The binder covers a mostly helical patch on an acyl carrier protein from Alistipes, where hydrophobic and acidic side chains lie together beside a loop bearing lysine and glutamine. The binder is a 93-residue helical miniprotein that presents its first two helices to this surface. All structures and effects on binding here come from computer modelling, and none is measured.

Target: MFSKEQTVEKLTELLAGEFEVDAAEIAPESSLKDTFGLDSLDLVDVVVLIHQNFGIKLQGPDFAGIKTFGEFCNLIIAKLDEPKA

Starting binder: SNPNPAEVAALAEIFERLVQELMRVLARFLDKMDKAEPGSEEGRALQRAEQRFQVNLKETRRIFKEGRGDPAAILRILIARVRELIQELRAFI

Each trial makes one or more swaps in the binder and is compared with the current lead, which at first is the starting design.

Q: Do T60W in helix 2 and V82D in helix 3 together improve the fit to the target?

A: No, predicted binding worsens, and both swaps are dropped. The old threonine and valine only graze target L41. Tryptophan rests against it, while aspartate keeps no steady target contact. The ring may crowd the site, or the new charge may disturb the binder's core, but the trial cannot separate the two.

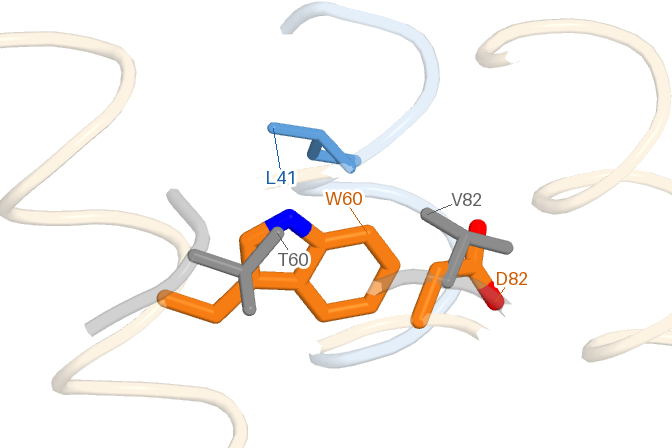
T60W and V82D near target L41, with old side chains gray, new ones orange and target residues blue. In every panel, a dashed line is a polar contact in that particular model; the discussion ignores those that don't recur across predictions.

Q: What is the net effect on binding of L57Y with F64L, both in helix 2?

A: A predicted loss, so neither is kept. Leucine 57 lies against target V44 and D45. Tyrosine adds contact with L41 and hydrogen bonds to the target backbone, while leucine 64 preserves phenylalanine's contacts with D39 and L41. However, binder M23 loses target V44, and binder L26 and Q54 lose V48, suggesting that the bulky ring may nudge the helices out of place.

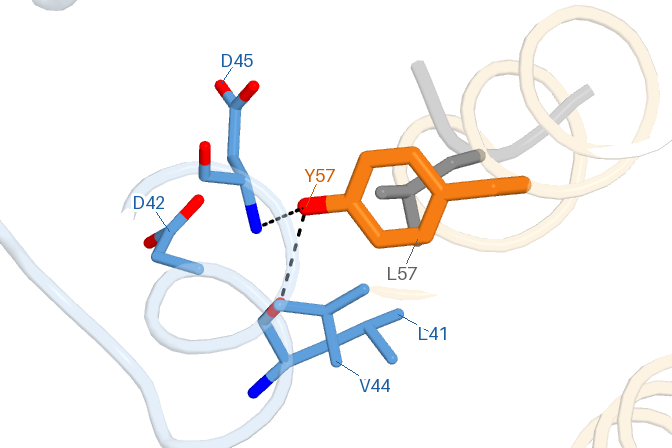
L57Y with target L41, D42, V44 and D45.

Q: True or false: L30T in helix 1 plus L57N in helix 2 would cost the binder some binding.

A: True, binding is predicted to weaken, and the pair is discarded. Threonine 30 still meets target H51 and K57. Asparagine 57 hydrogen bonds to target D45 and the L41 backbone but gives up V44. Losing that hydrophobic contact is a plausible cause, though either swap could contribute.

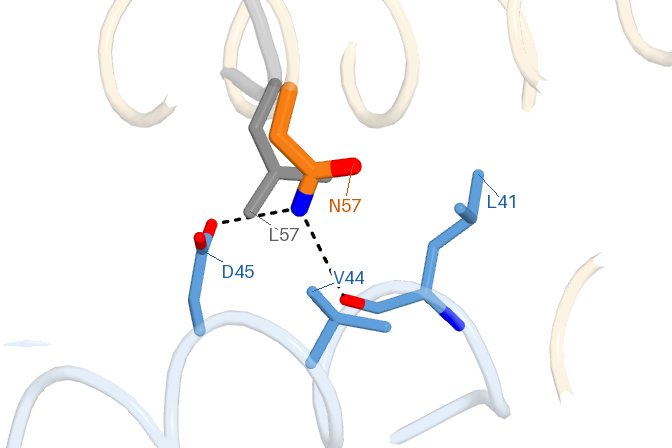
L57N with target L41, V44 and D45.

Q: Does M23F, in helix 1, make the binder more complementary to the target?

A: No, predicted binding is about unchanged, and methionine stays. It nestles among target L43, V44, V47 and F63. Phenylalanine keeps these neighbours and also reaches G60, so this hydrophobic pocket seems to accept either side chain.

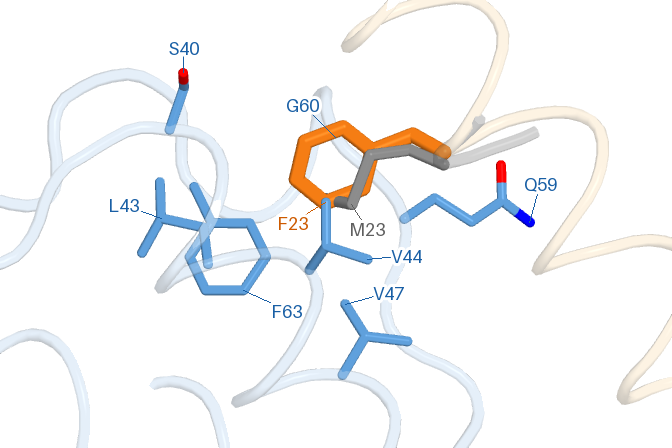
M23F with target S40, L43, V44, V47, Q59, G60 and F63.

Q: What happens to binding overall when the current lead takes L57R in helix 2?

A: The model predicts a net loss, so leucine remains. Arginine retains the contacts with target V44 and D45 and forms a salt bridge with D45, but binder M23 loses V44. The bridge apparently does not repay the cost of placing a long, charged group at the edge of a hydrophobic patch.

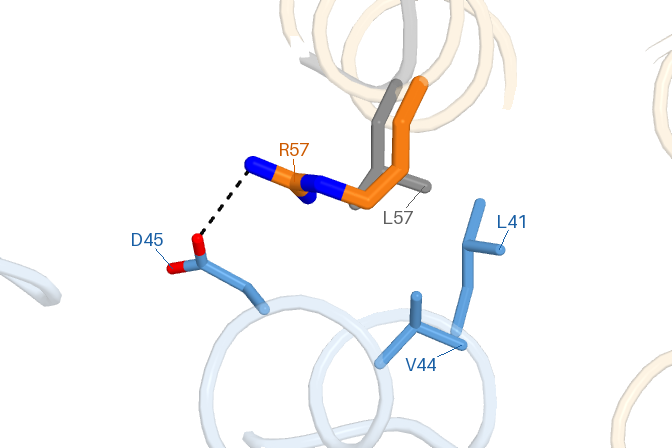
L57R with target L41, V44 and D45.

Q: True or false: F15Y, in helix 1, would weaken binding.

A: False; predicted binding is retained, though without a gain the swap is set aside. Phenylalanine rests on target L41, whereas tyrosine only brushes L41 and D39. Binder F64 also leaves L41, but binder L57 and T60 close in on it, perhaps compensating.

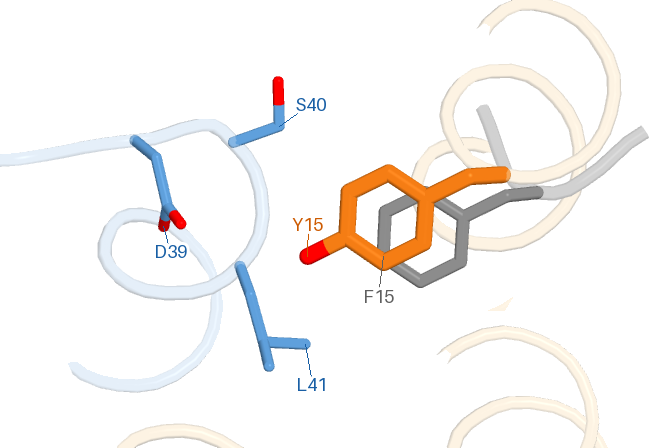
F15Y with target D39, S40 and L41.

Q: Do L26Y and D34Y, both in helix 1, improve complementarity at the interface?

A: No, predicted binding is far worse, and both are rejected. Tyrosine 26 touches target V47 and V48, as leucine does. Tyrosine 34 has no lasting contact, forfeiting aspartate's hydrogen bond to target H51 and salt bridge with K57. Binder M23 also loses target F63, and binder F53 loses V44. The missing polar anchor, crowding at 26, or both could be responsible.

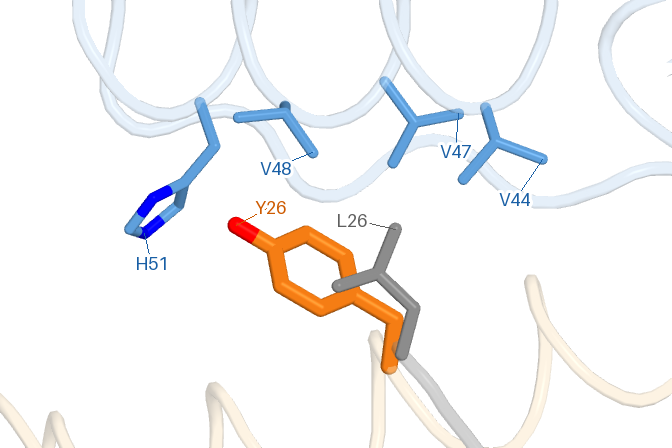
L26Y with target V44, V47, V48 and H51.

Q: What is the net effect of L30W, in helix 1?

A: Essentially none is predicted, and leucine stays. Tryptophan keeps leucine's contacts with target H51 and K57 and extends to V47 and V48. Binder L26 loses those same valines, so the ring seems to take over a neighbour's job with little added.

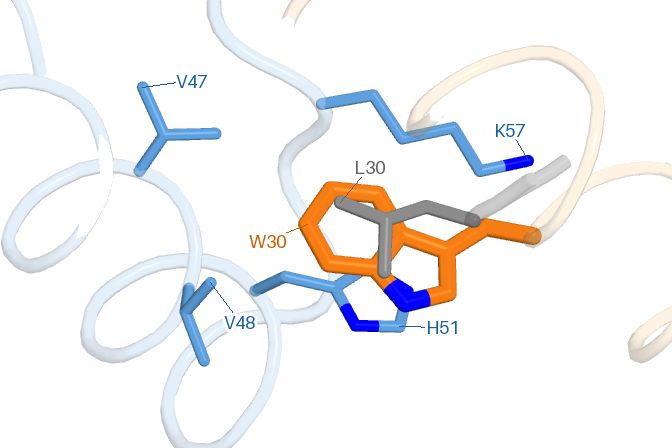
L30W with target V47, V48, H51 and K57.

Q: True or false: E50Q, in helix 2, would sacrifice some binding.

A: False; binding holds in the model, and the current lead stands. Glutamate only skims target V48 and Q52, and glutamine is just as loosely engaged with these and H51. Charge probably matters little at so peripheral a position.

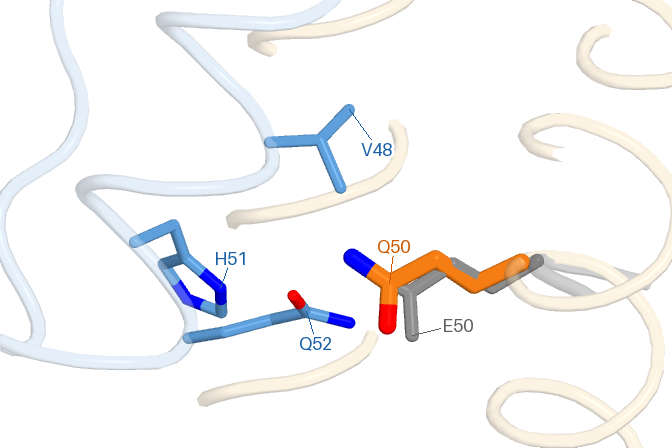
E50Q with target V48, H51 and Q52.

Q: Does F64L alone, in helix 2, improve the fit?

A: No, computed binding stays about level, and the swap is not adopted. Leucine meets target D39 and L41 just as phenylalanine does, so the ring appears dispensable. This points to L57Y as the likelier cause of the loss when those two swaps are combined.

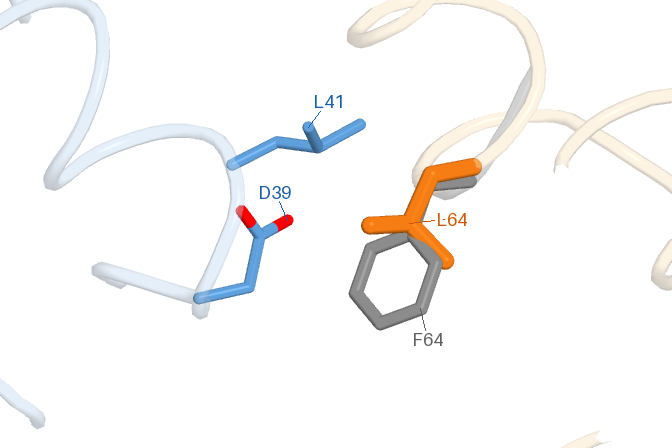
F64L with target D39 and L41.

Q: How does binding change on balance with R61H, in helix 2?

A: No net effect is predicted, so arginine remains. It touches target F19 and forms a salt bridge with D42. Histidine trades these for hydrogen bonds to D39 and D42 and contact with L41, apparently an even exchange.

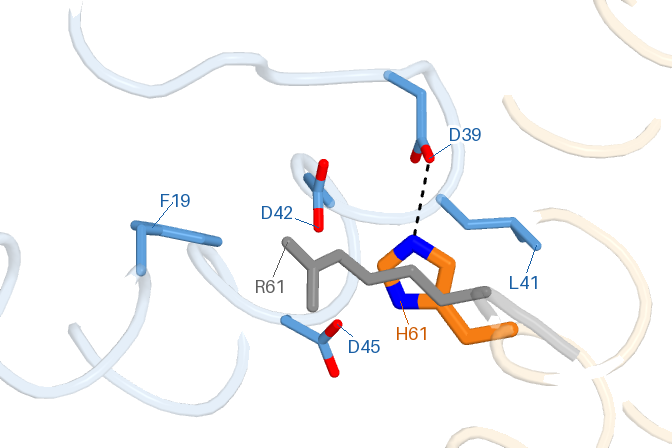
R61H with target F19, D39, L41, D42 and D45.

Q: True or false: R61M, in helix 2, would cost the binder some of its hold on the target.

A: False; it gains predicted binding, and this variant becomes the current lead. Methionine gives up target F19 and the D42 salt bridge to lie against L41 and D45. Binder L57 and T60 also settle onto L41 as binder F64 leaves it, and binder K58 pairs with target E18. A flexible, nonpolar side chain may cover L41 better than arginine or histidine, without the cost of shielding a polar group from water.

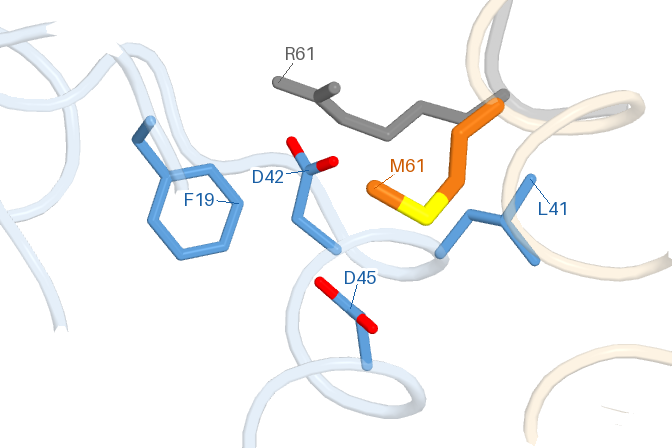
R61M with target F19, L41, D42 and D45.

Q: Do A27H in helix 1 and F64Q in helix 2 together improve complementarity?

A: Yes, predicted binding improves, and both join R61M in the current lead. Alanine 27 touches only target Q59, while histidine reaches K57 too, and binder D31 gains a salt bridge with that lysine. Glutamine 64 lightly touches target D39 and L41, where phenylalanine leans on D39, and binder K65 loses its bridge to D39. Fuller coverage of the loop may help, as may removing a ring beside an acid, but neither swap is tested alone.

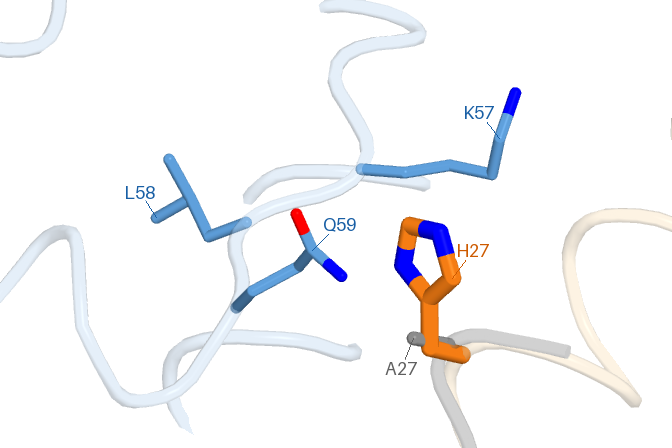
A27H with target K57, L58 and Q59.

Q: What is the net effect of adding E50Y and L57I, both in helix 2?

A: Little or none in the prediction, so neither carries forward. In the current lead, glutamate 50 hydrogen bonds to target Q52; tyrosine bonds to H51 instead, still touching V48 and Q52. Isoleucine 57 lets go of target D45 but keeps L41 and V44, which may be the more valuable contacts.

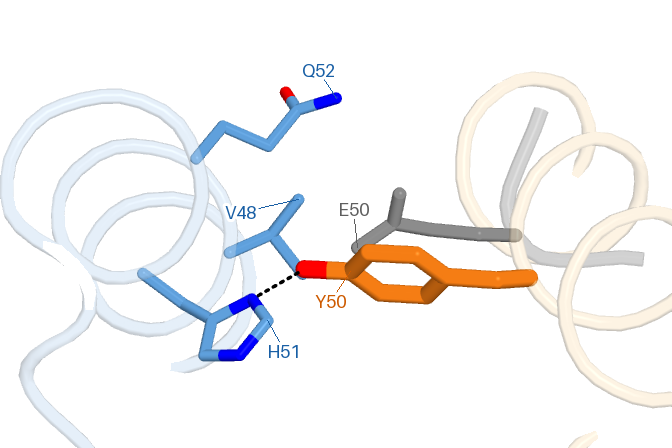
E50Y with target V48, H51 and Q52.

Q: True or false: D31A, in helix 1, would reduce binding.

A: False; binding is expected to hold about steady, and aspartate stays. Alanine still touches target K57 but cannot form the salt bridge. That bridge seems expendable, perhaps because binder D34 already pairs with the same lysine.

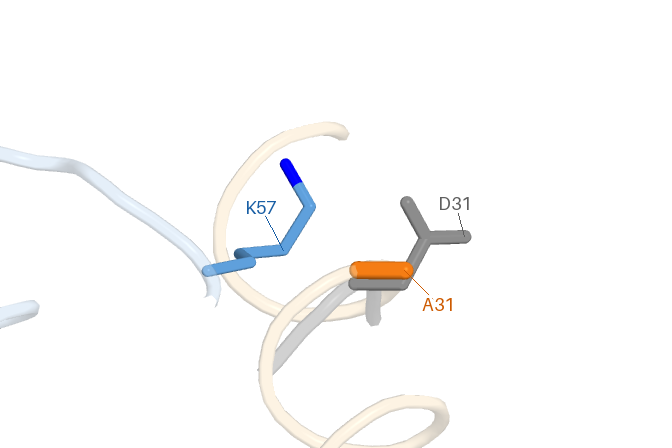
D31A with target K57.

Q: Do D31Y in helix 1 and E50R in helix 2 give a better match to the target?

A: No, modelled binding hardly moves, and the current lead is unchanged. Tyrosine 31 lies against target K57 without aspartate's salt bridge. Arginine 50 still touches target Q52 but loses the hydrogen bond and the V48 contact. Both positions appear tolerant, even of a charge reversal at 50.

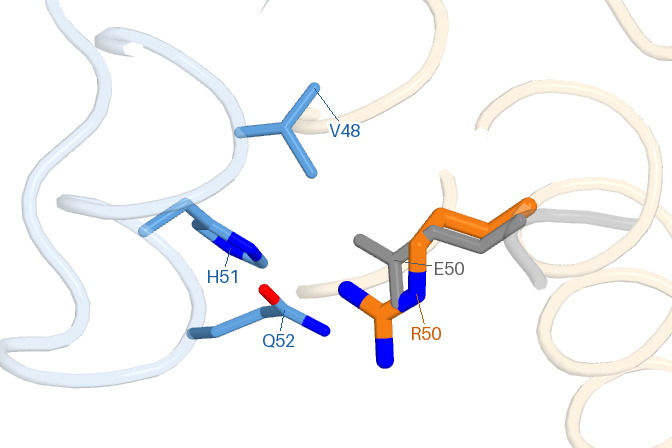
E50R with target V48, H51 and Q52.

Q: What does L57V, in helix 2, do to binding overall?

A: No net effect is predicted, and leucine is retained. The shorter valine loses target L41 but holds V44 and D45. Like isoleucine, it is compact and nonpolar, which may be what separates both from tyrosine, asparagine and arginine here.

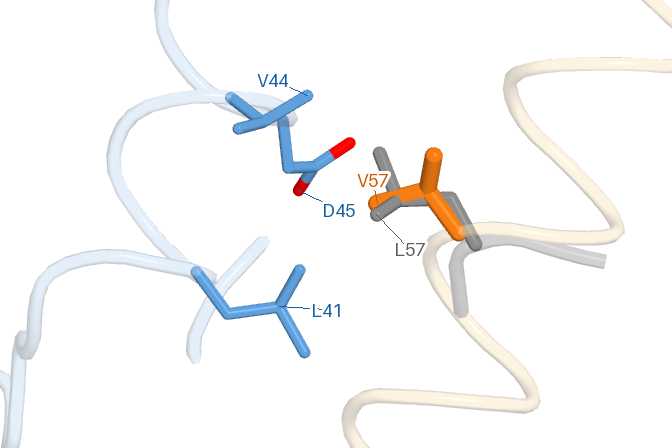
L57V with target L41, V44 and D45.

Q: True or false: F15L in helix 1 with Q64K in helix 2 would cost some binding.

A: False; predicted binding is about the same, and neither swap is kept. Leucine 15 falls away from target L41, as does binder T60, while lysine 64 turns glutamine's faint contact with target D39 into a salt bridge. The changes may cancel, or each may matter little.

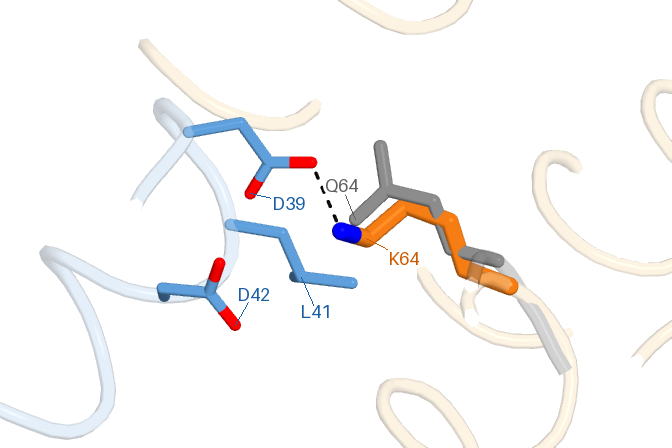
Q64K with target D39, L41 and D42.

The best design overall carries A27H, R61M and F64Q. Its predicted binding is far better than that of the start, and its interface is modelled with confidence.

Final binder: SNPNPAEVAALAEIFERLVQELMRVLHRFLDKMDKAEPGSEEGRALQRAEQRFQVNLKETMRIQKEGRGDPAAILRILIARVRELIQELRAFI

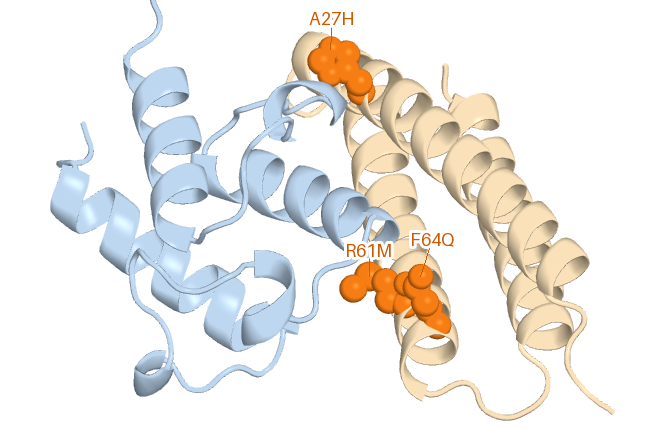
The whole final complex, with the target pale blue, the binder pale orange and side chains that differ from the start as orange spheres.

The predictions favor a binder that covers target L41, L43, V44, V47 and V48 with nonpolar side chains. Binder F15, V19, L22, M23, L26, F53, L57 and M61 supply most of this cover, although V19, L22 and F53 are untested. Position 57 suits a compact aliphatic residue, whether leucine, isoleucine or valine. At 61, methionine is preferred to arginine or histidine despite the acids nearby. Positions 23 and 30 accept larger rings without benefit.

Around that core, the models favor histidine at binder 27, against target K57 and Q59, together with glutamine at binder 64 near target D39. Binder D34 is worth preserving for its bonds to target H51 and K57, while binder positions 31 and 50 allow varied chemistry. The changes to avoid are bulky, polar or charged residues at 57, and the pairs L26Y with D34Y and T60W with V82D. On this surface, an extra hydrogen bond or salt bridge is not expected to pay if it disturbs the hydrophobic fit.